# Nanobody mutations at the interface with a MerR family regulator

## The starting complex

The starting design is a nanobody that sets all three CDR loops against a mostly helical surface of its target, a MerR family transcriptional regulator from the Terrabacteria group (possibly a single domain of it).

Target: MREERRDEPLFMISVVARICDMHPQSIRLYERLGLIRPRYISKRRFFSEADIERLRQIRRLTQEMGVNLAGVEIIFSLLDKIDQLQQELEDVKAEHRRATGAFLLPASPDE

Starting nanobody: QVQLVESGGGLAKPGGSLRLSCVATGTIFSILRMGWYRQAPGKDRELVAEIRYRGSINYADSVKGRFTISRDDAKNAVYLQMSDLKSEDTAVYYCNIKAVLSIFDLGKVYDYWGQGTRVTVSS

Here is the predicted structure of the unmutated complex.
Amino acid sequence: MREERRDEPLFMISVVARICDMHPQSIRLYERLGLIRPRYISKRRFFSEADIERLRQIRRLTQEMGVNLAGVEIIFSLLDKIDQLQQELEDVKAEHRRATGAFLLPASPDE
Amino acid sequence: QVQLVESGGGLAKPGGSLRLSCVATGTIFSILRMGWYRQAPGKDRELVAEIRYRGSINYADSVKGRFTISRDDAKNAVYLQMSDLKSEDTAVYYCNIKAVLSIFDLGKVYDYWGQGTRVTVSS
């Protein structure tokens, strides 16, 4: 897992504000609250594609669904946990295939 | 109701390029993982590339440096740019996503598969 394309900091705040249809002040607020974490390179904020998607999700949650910012933080934490659990499940499935294959049995499809 | 629409397969010469596309239709809150698997005749389906919600990417060793996965969350799309194609890349390629459809059911992760698109690399 060597290339982190979505996490590469490629975009300045002016571009992000236009892409997300957000005021830069709102983006700065979300950073201050810890909802996004842009990278600083030479004292400038740079945002990744993953940051842009997170900003779109904040907009959708707050404006379309009426979720307050504390609720947004909880939802993001839960999504991160769910993604982590999905990885652990895949690791367990892979280990199960190795264990069942250790006695010359063919691996089962994991559907 | 979520459906995956794949495109971009076909015939290529060795050393050539193809770009696969997959778009998920329907209402989805978040797609946790998007990826491409492939299955050659007589072989098991294998992971080719996967890109996670937070941007982590995993490639099969056989395609590293030649294939690039990307996703466009605004379109619920995943792409596989295939370059320097080899005959060993001949397979049916399947799009896969793992998705959460609603914030009211975050614990339910749905696993969707495309119907497959054939890629043939021959001289």
């Amino acid at each position: 897992m060597r290339e982190e394309r979505r996490d590469e900091p490629l975009f300045m705040i002016s571009v992000v504000a236009r892409i997300c249809d957000m005021h830069p002040q709102s983006i700065r607020l979300y950073e201050r609250l810890g909802l996004i974490r842009p990278r600083y390179i030479s004292k400038r904020r740079f945002f990744s594609e993953a940051d842009i998607e997170r900003l779109r999700q904040i907009r959708r949650l707050t404006q379309e669904m009426g979720v307050n910012l504390a609720g947004v933080e909880i939802i993001f934490s839960l999504l991160d946990k769910i993604d982590q659990l999905q990885q652990e499940l895949e690791d367990v499935k892979a280990e199960h295939r190795r264990a069942t294959g250790a006695f010359l049995l063919p691996a089962s499809p994991d559907e | 109701q979520v459906q995956l629409v794949e495109s971009g397969g076909g015939l290529a010469k060795p050393g050539g390029s193809l770009r696969l596309s997959c778009v998920a239709t329907g209402t989805i809150f978040s797609i946790l993982r998007m990826g491409w698997y492939r299955q050659a005749p007589g072989k098991d389906r294998e992971l080719v590339a996967e890109i996670r919600y937070r941007g982590s990417i995993n490639y099969a060793d056989s395609v590293k440096g030649r294939f690039t996965i990307s996703r466009d969350d605004a379109k619920n799309a995943v792409y596989l740019q295939m370059s320097d194609l080899k005959s060993e890349d001949t397979a049916v390629y399947y799009c896969n996503i793992k998705a959460v459809l609603s914030i009211f059911d975050l614990g339910k992760v749905y696993d969707y598969w495309g119907q497959g698109t054939r890629v043939t690399v021959s001289s």

Structures and outcomes alike come from computational prediction, not from an assay. Numbering is sequential along each chain, and all mutations are in the binder.

Binder Phe29, Ile103, Phe104 and Leu106 cover a hydrophobic patch formed by target Leu61, Met65, Ile75, Leu78 and Leu79. Beside it, binder Arg33 and Arg52 form salt bridges with target Asp83. Binder framework residue Asp73 pairs with target Arg6, in the N-terminal loop.

## CDR2 position 54

Trial 1 makes the mutation Arg54Trp. Binder Arg54 packs against the target's own Arg54, bringing two positive charges close together. The variant seems, by prediction, to bind less strongly than the starting design and is not kept. It has no reliable pose, and the original contacts do not explain why removing an apparent repulsion costs anything.

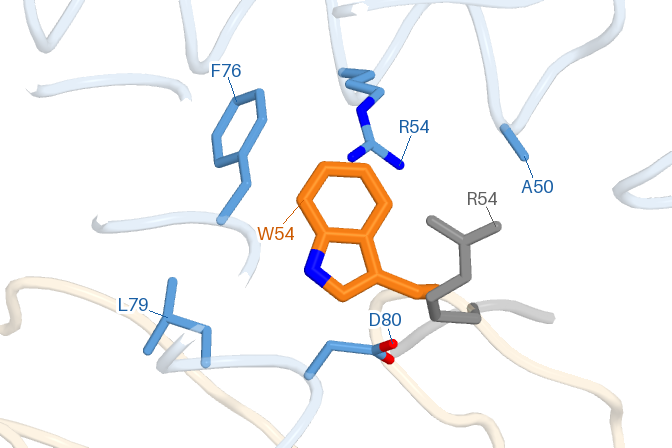
Arg54Trp near target Ala50, Arg54 and Asp80, with the old side chain gray, the new one orange and target residues blue. These views use one predicted model apiece and draw its polar contacts as dashes; only those that persist from model to model count as bonds in the text.

Trial 2, Arg54Asn, replaces the same arginine with a short, neutral amide. The variant's predicted binding falls far below that of the starting design, and its placement is uncertain. Since both a large and a small neutral residue lose ground, arginine's charge or flexible reach may matter here.

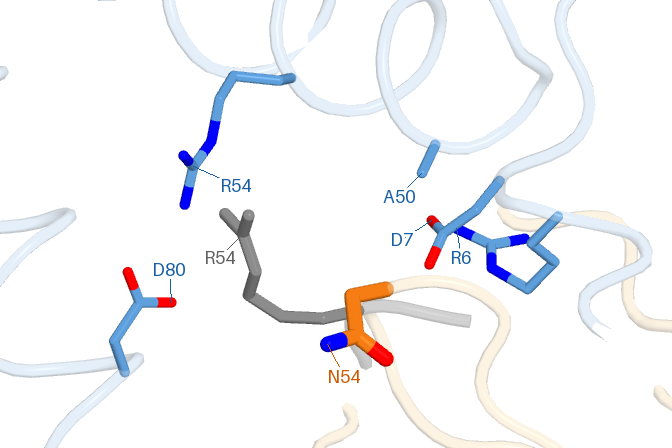
Arg54Asn, overlaid on the earlier pose, near target Asp7, Ala50, Arg54 and Asp80.

## Loops along the target helix from Leu78 to Glu90

Trial 3 introduces Leu32Tyr in CDR1, where the leucine rests on target Ile82. In this binder, the mutation sharply reduces predicted binding. No dependable pose emerges, but a rigid ring with a polar tip may fit poorly in a space suited to leucine.

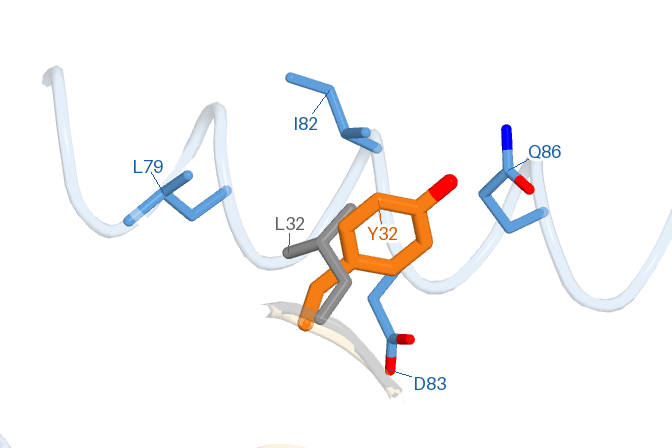
Leu32Tyr, overlaid on the earlier pose, near target Leu79, Ile82, Asp83 and Gln86.

Trial 4, Leu106Val, shortens a CDR3 side chain that lies against target Leu78. With this mutation, the binder is expected to bind less strongly. The new contacts are uncertain, though valine plausibly falls short of the surface that leucine reaches.

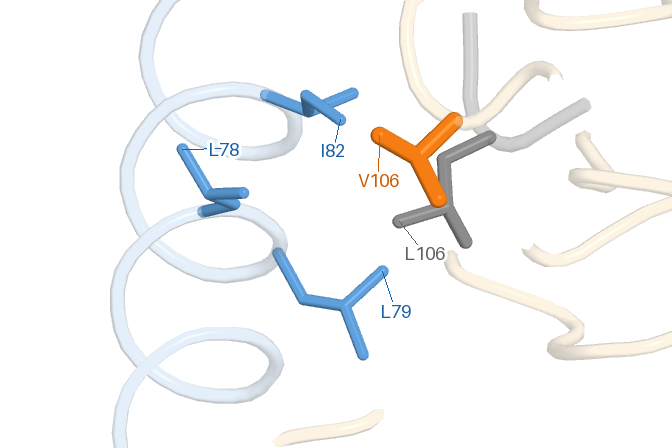
Leu106Val near target Leu78, Leu79 and Ile82.

Trial 5 combines Arg54Asn with Lys98Arg. Binder Arg54 lies against target Arg54, while Lys98 in CDR3 only grazes target Gln86 and Glu90. The pair is predicted to be strongly affinity-reducing and yields no trustworthy pose. Arg54Asn alone already causes a large loss, so the result shows only that Lys98Arg does not rescue it.

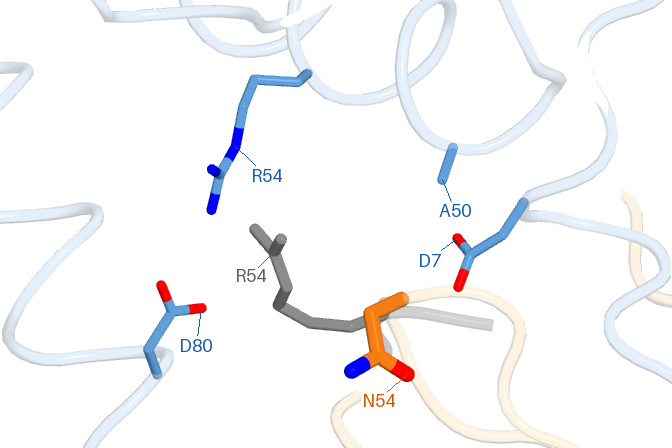
Arg54Asn, overlaid on the earlier pose, near target Asp7, Ala50, Arg54 and Asp80.

Trial 6 pairs Leu32Tyr with Arg52Gln. Binder Leu32 touches target Ile82, and Arg52 in CDR2 forms a salt bridge with target Asp83 and a hydrogen bond with Gln87. The modelled variant appears to bind far less strongly than the starting design, and its pose is unresolved. Glutamine cannot form the salt bridge, but Leu32Tyr is costly enough alone to mask that effect.

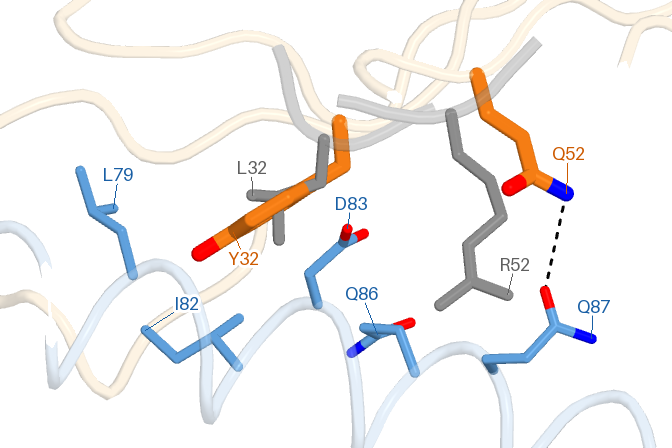
Leu32Tyr and Arg52Gln near target Ile82, Asp83 and Gln87.

Trial 7, Leu106Trp, enlarges the side chain that meets target Leu78. The variant greatly underperforms the starting design in predicted binding and cannot be placed with confidence. Together with the valine result, this suggests that the site selects for size and shape as well as hydrophobicity.

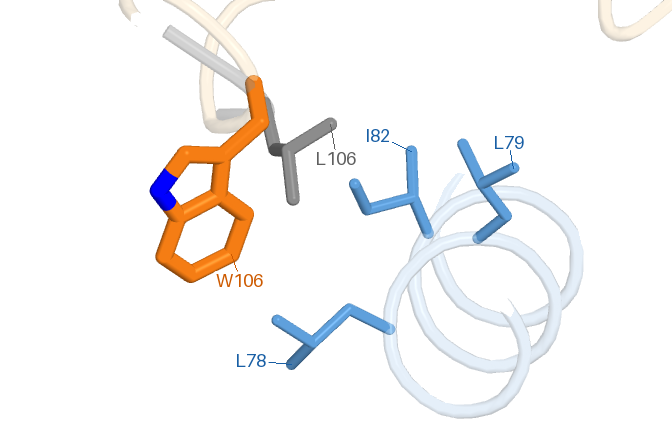
Leu106Trp, overlaid on the earlier pose, near target Leu78, Leu79 and Ile82.

## The hydrophobic patch and the polar face beside it

Trial 8 makes Phe29Arg in CDR1. The phenylalanine packs against target Leu61, Ile75 and Leu79, and a backbone hydrogen bond links it to target Arg60. The mutation greatly reduces computed binding, leaving no reliable pose. A likely reason is that it puts a charge among nonpolar side chains, close to a target arginine.

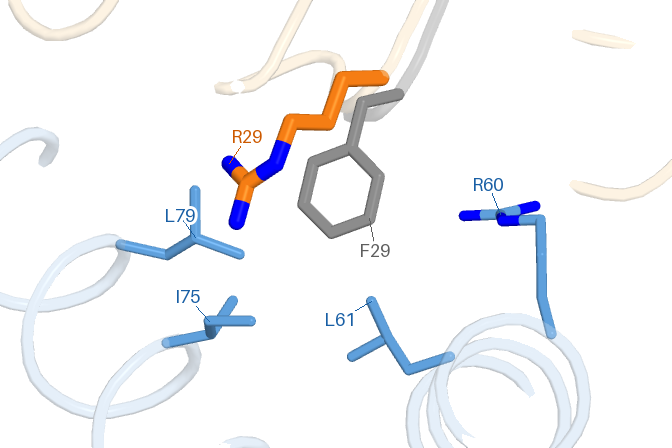
Phe29Arg, overlaid on the earlier pose, near target Arg60, Leu61, Ile75 and Leu79.

Trial 9, Val109Tyr, changes a CDR3 residue that sits against target Gln86. Mutated this way, the binder is expected to bind much less strongly. Its contacts cannot be assigned, but tyrosine may be too bulky to lie between the loop and the helix.

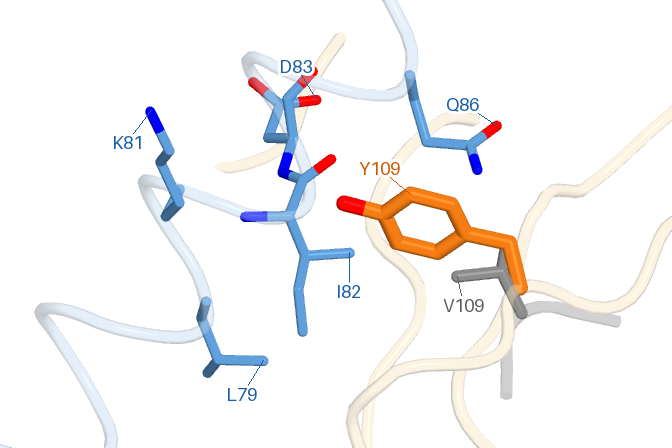
Val109Tyr, overlaid on the earlier pose, near target Ile82, Asp83 and Gln86.

Trial 10 tests Arg52Thr, replacing the arginine that bonds to target Asp83 and Gln87. The mutation is predicted to be strongly affinity-reducing, and the pose is uncertain. Threonine is short and neutral, so the loss probably reflects the missing salt bridge and hydrogen bond.

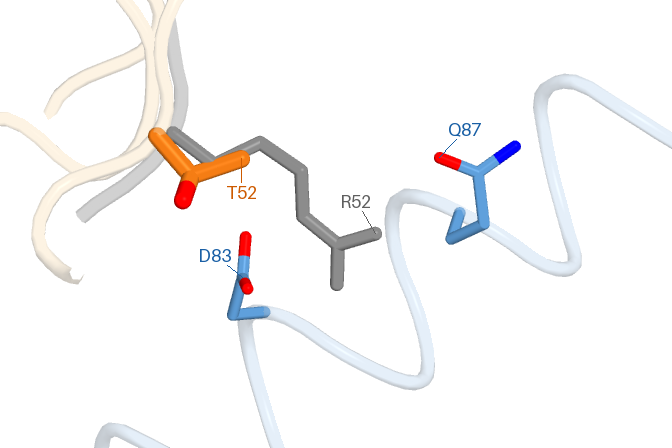
Arg52Thr, overlaid on the earlier pose, near target Asp83 and Gln87.

Trial 11 combines Phe29Gln, at the contact with target Leu61, Ile75 and Leu79, and Arg52His, at the contact with target Asp83 and Gln87. The variant seems far weaker than the starting design in predicted binding and has no dependable pose. Glutamine brings polarity to a nonpolar patch, and histidine lacks arginine's reach and steady charge. Either or both could be responsible.

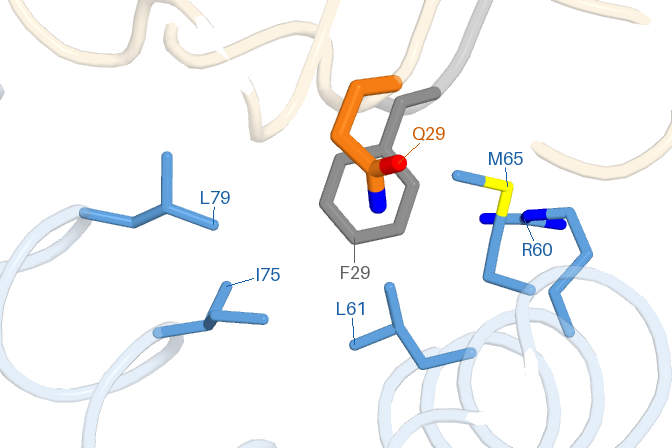
Phe29Gln near target Arg60, Leu61, Ile75 and Leu79.

Trial 12 makes Leu32Gln and Arg33His together in CDR1. Binder Leu32 rests on target Ile82. Binder Arg33 engages both the side chain and backbone of target Asp83, packs against Gln86 and Gln87, and hydrogen-bonds to Gln87. The variant's computed binding is far below that of the starting design, with no convincing pose. Lost nonpolar packing and lost charge pairing are both plausible causes and cannot be separated.

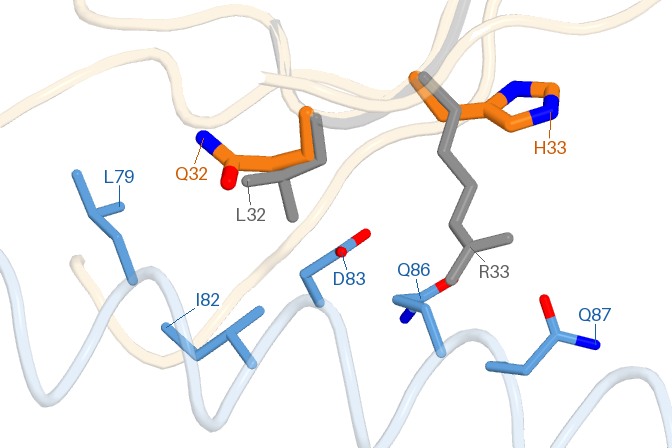
Leu32Gln and Arg33His, overlaid on the earlier pose, near target Ile82, Asp83, Gln86 and Gln87.

## CDR2 and its neighboring loops

Trial 13 pairs Tyr53Ser in CDR2 with Ile103Val in CDR3. Binder Tyr53 hydrogen-bonds to target Arg54 and touches Leu79, while binder Ile103 packs against target Leu61, Met65 and Ile75. Together the mutations sharply reduce predicted binding, and the pose is unreliable. Both shrink a contacting side chain, which may loosen the fit, but neither is tested alone. The starting design remains the best design so far.

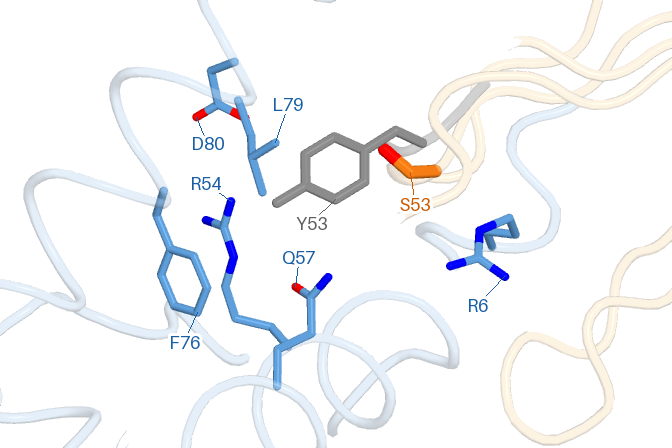
Tyr53Ser, overlaid on the earlier pose, near target Arg54, Leu79 and Asp80.

Trial 14, Tyr53Arg, replaces the tyrosine that contacts target Arg54 and Leu79. With this mutation, the binder is expected to bind more strongly, and it becomes the best design so far. Binder Arg53 keeps the contact with target Leu79, forms salt bridges with Asp80 and Asp83, and gains a backbone hydrogen bond with Arg6. Binder Arg54 now packs against target Ala50 and pairs with Asp51. These additions probably outweigh the new arginine's closeness to the positively charged target Arg54.

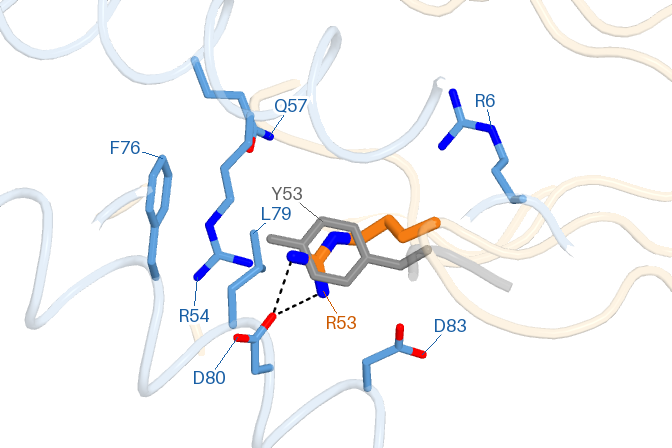
Tyr53Arg near target Arg6, Arg54, Leu79, Asp80 and Asp83.

Trial 15 adds Arg33Lys to that design, in which binder Arg33 bonds to target Asp83 and Gln87. The mutation is predicted to be roughly affinity-neutral and is not carried forward. The lysine only brushes target Glu90, and binder Arg54 loses its contacts with target Ala50 and Asp51. The contacts do not explain why so much can be lost so cheaply, although the retained positive charge may help, as may binder Arg52 and Arg53 covering target Asp83.

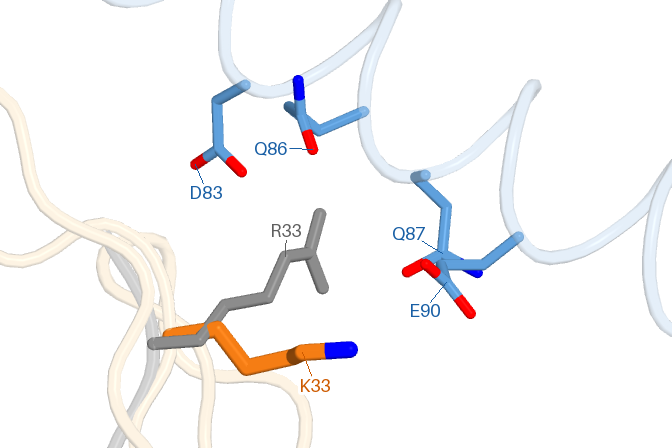
Arg33Lys near target Asp83, Gln86, Gln87 and Glu90.

Trial 16 adds Ile103Pro to the Tyr53Arg design, at the contact with target Leu61, Met65 and Ile75. The variant is predicted to bind more strongly than the best design so far and replaces it. Proline touches the same three residues. Binder Phe104 gains a contact with target Val67, binder Phe29 with target Gln57, and binder Leu32 with target Asp83, while binder Arg33 loses target Gln87. Proline restricts the backbone and may hold CDR3 in a shape that suits the patch.

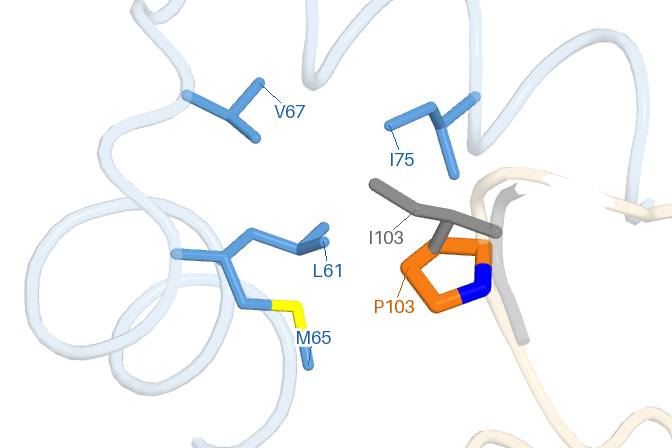
Ile103Pro near target Leu61, Met65, Val67 and Ile75.

Trial 17 makes Arg53Phe and Ile57Tyr in the design carrying Arg53 and Pro103. Binder Arg53 pairs with target Asp80 and Asp83, touches Leu79, lies near Arg54 and has a backbone hydrogen bond with Arg6. Binder Ile57, also in CDR2, packs against target Glu4 and bonds to it backbone to backbone. The variant outperforms the best design so far in predicted binding, and both mutations are kept.

Binder Phe53 gives up the salt bridges, keeps the backbone bond and packs against target Ala50, Glu53 and Arg54. Binder Tyr57 retains target Glu4 and extends across Arg5 and Arg6. Elsewhere, binder Arg33 regains its hydrogen bonds to target Gln87 and the Asp83 backbone, binder Arg45 meets target Pro109, and binder Leu32 leaves target Asp83. Aromatic rings can lie flat along long charged side chains, which may explain the gain, but neither mutation can be credited alone.

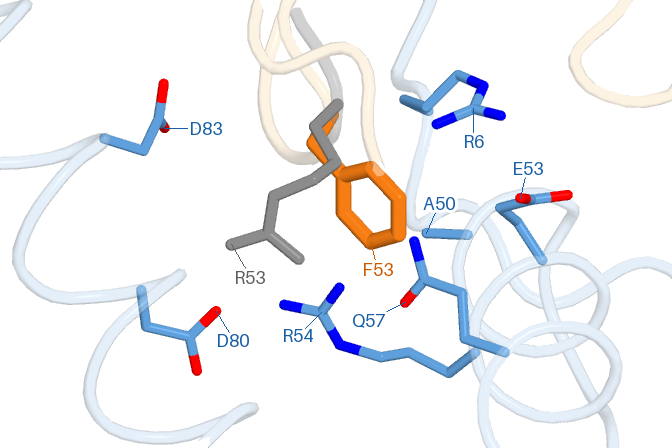
Arg53Phe near target Arg6, Ala50, Glu53, Arg54, Asp80 and Asp83.

## The complete interface

The best design overall differs from the start by Tyr53Phe, Ile57Tyr and Ile103Pro. It is predicted to bind far more strongly, and its interface is modelled with confidence.

Final nanobody: QVQLVESGGGLAKPGGSLRLSCVATGTIFSILRMGWYRQAPGKDRELVAEIRFRGSYNYADSVKGRFTISRDDAKNAVYLQMSDLKSEDTAVYYCNIKAVLSPFDLGKVYDYWGQGTRVTVSS

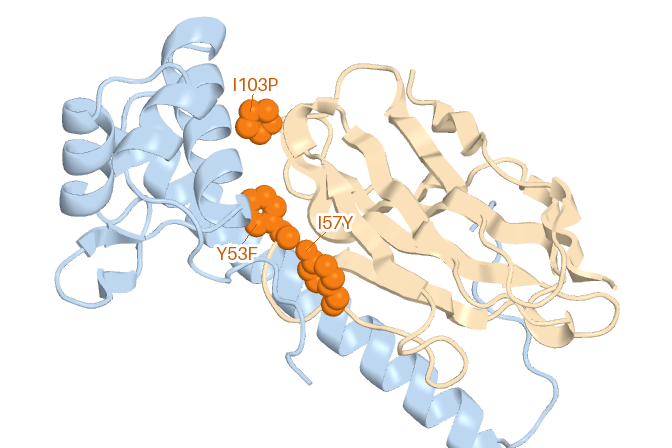
The final complex, with the target pale blue, the binder pale orange and side chains that differ from the start as orange spheres.

## What this target wants from a binder

The predictions favor close-fitting nonpolar residues over the patch formed by target Leu61, Met65, Ile75, Leu78 and Leu79: binder Phe29, Pro103, Phe104 and Leu106. On the polar face, they favor a long, positive side chain at binder position 52, reaching target Asp83 and Gln87. Binder Arg33 serves the same site, though lysine is tolerated in the Arg53 design.

In CDR2, they favor keeping Arg54, which ends up paired with target Asp51 despite the like charge nearby. Binder position 53 can use arginine to reach the target's aspartates, but the best predicted combination is Phe53 against target Ala50, Glu53 and Arg54, with Tyr57 along target Glu4 to Arg6.

The predictions argue against a charge at binder position 29, tyrosine at 32 or 109, a short neutral residue at 52, tryptophan or asparagine at 54, and either shrinking Leu106 to valine or enlarging it to tryptophan.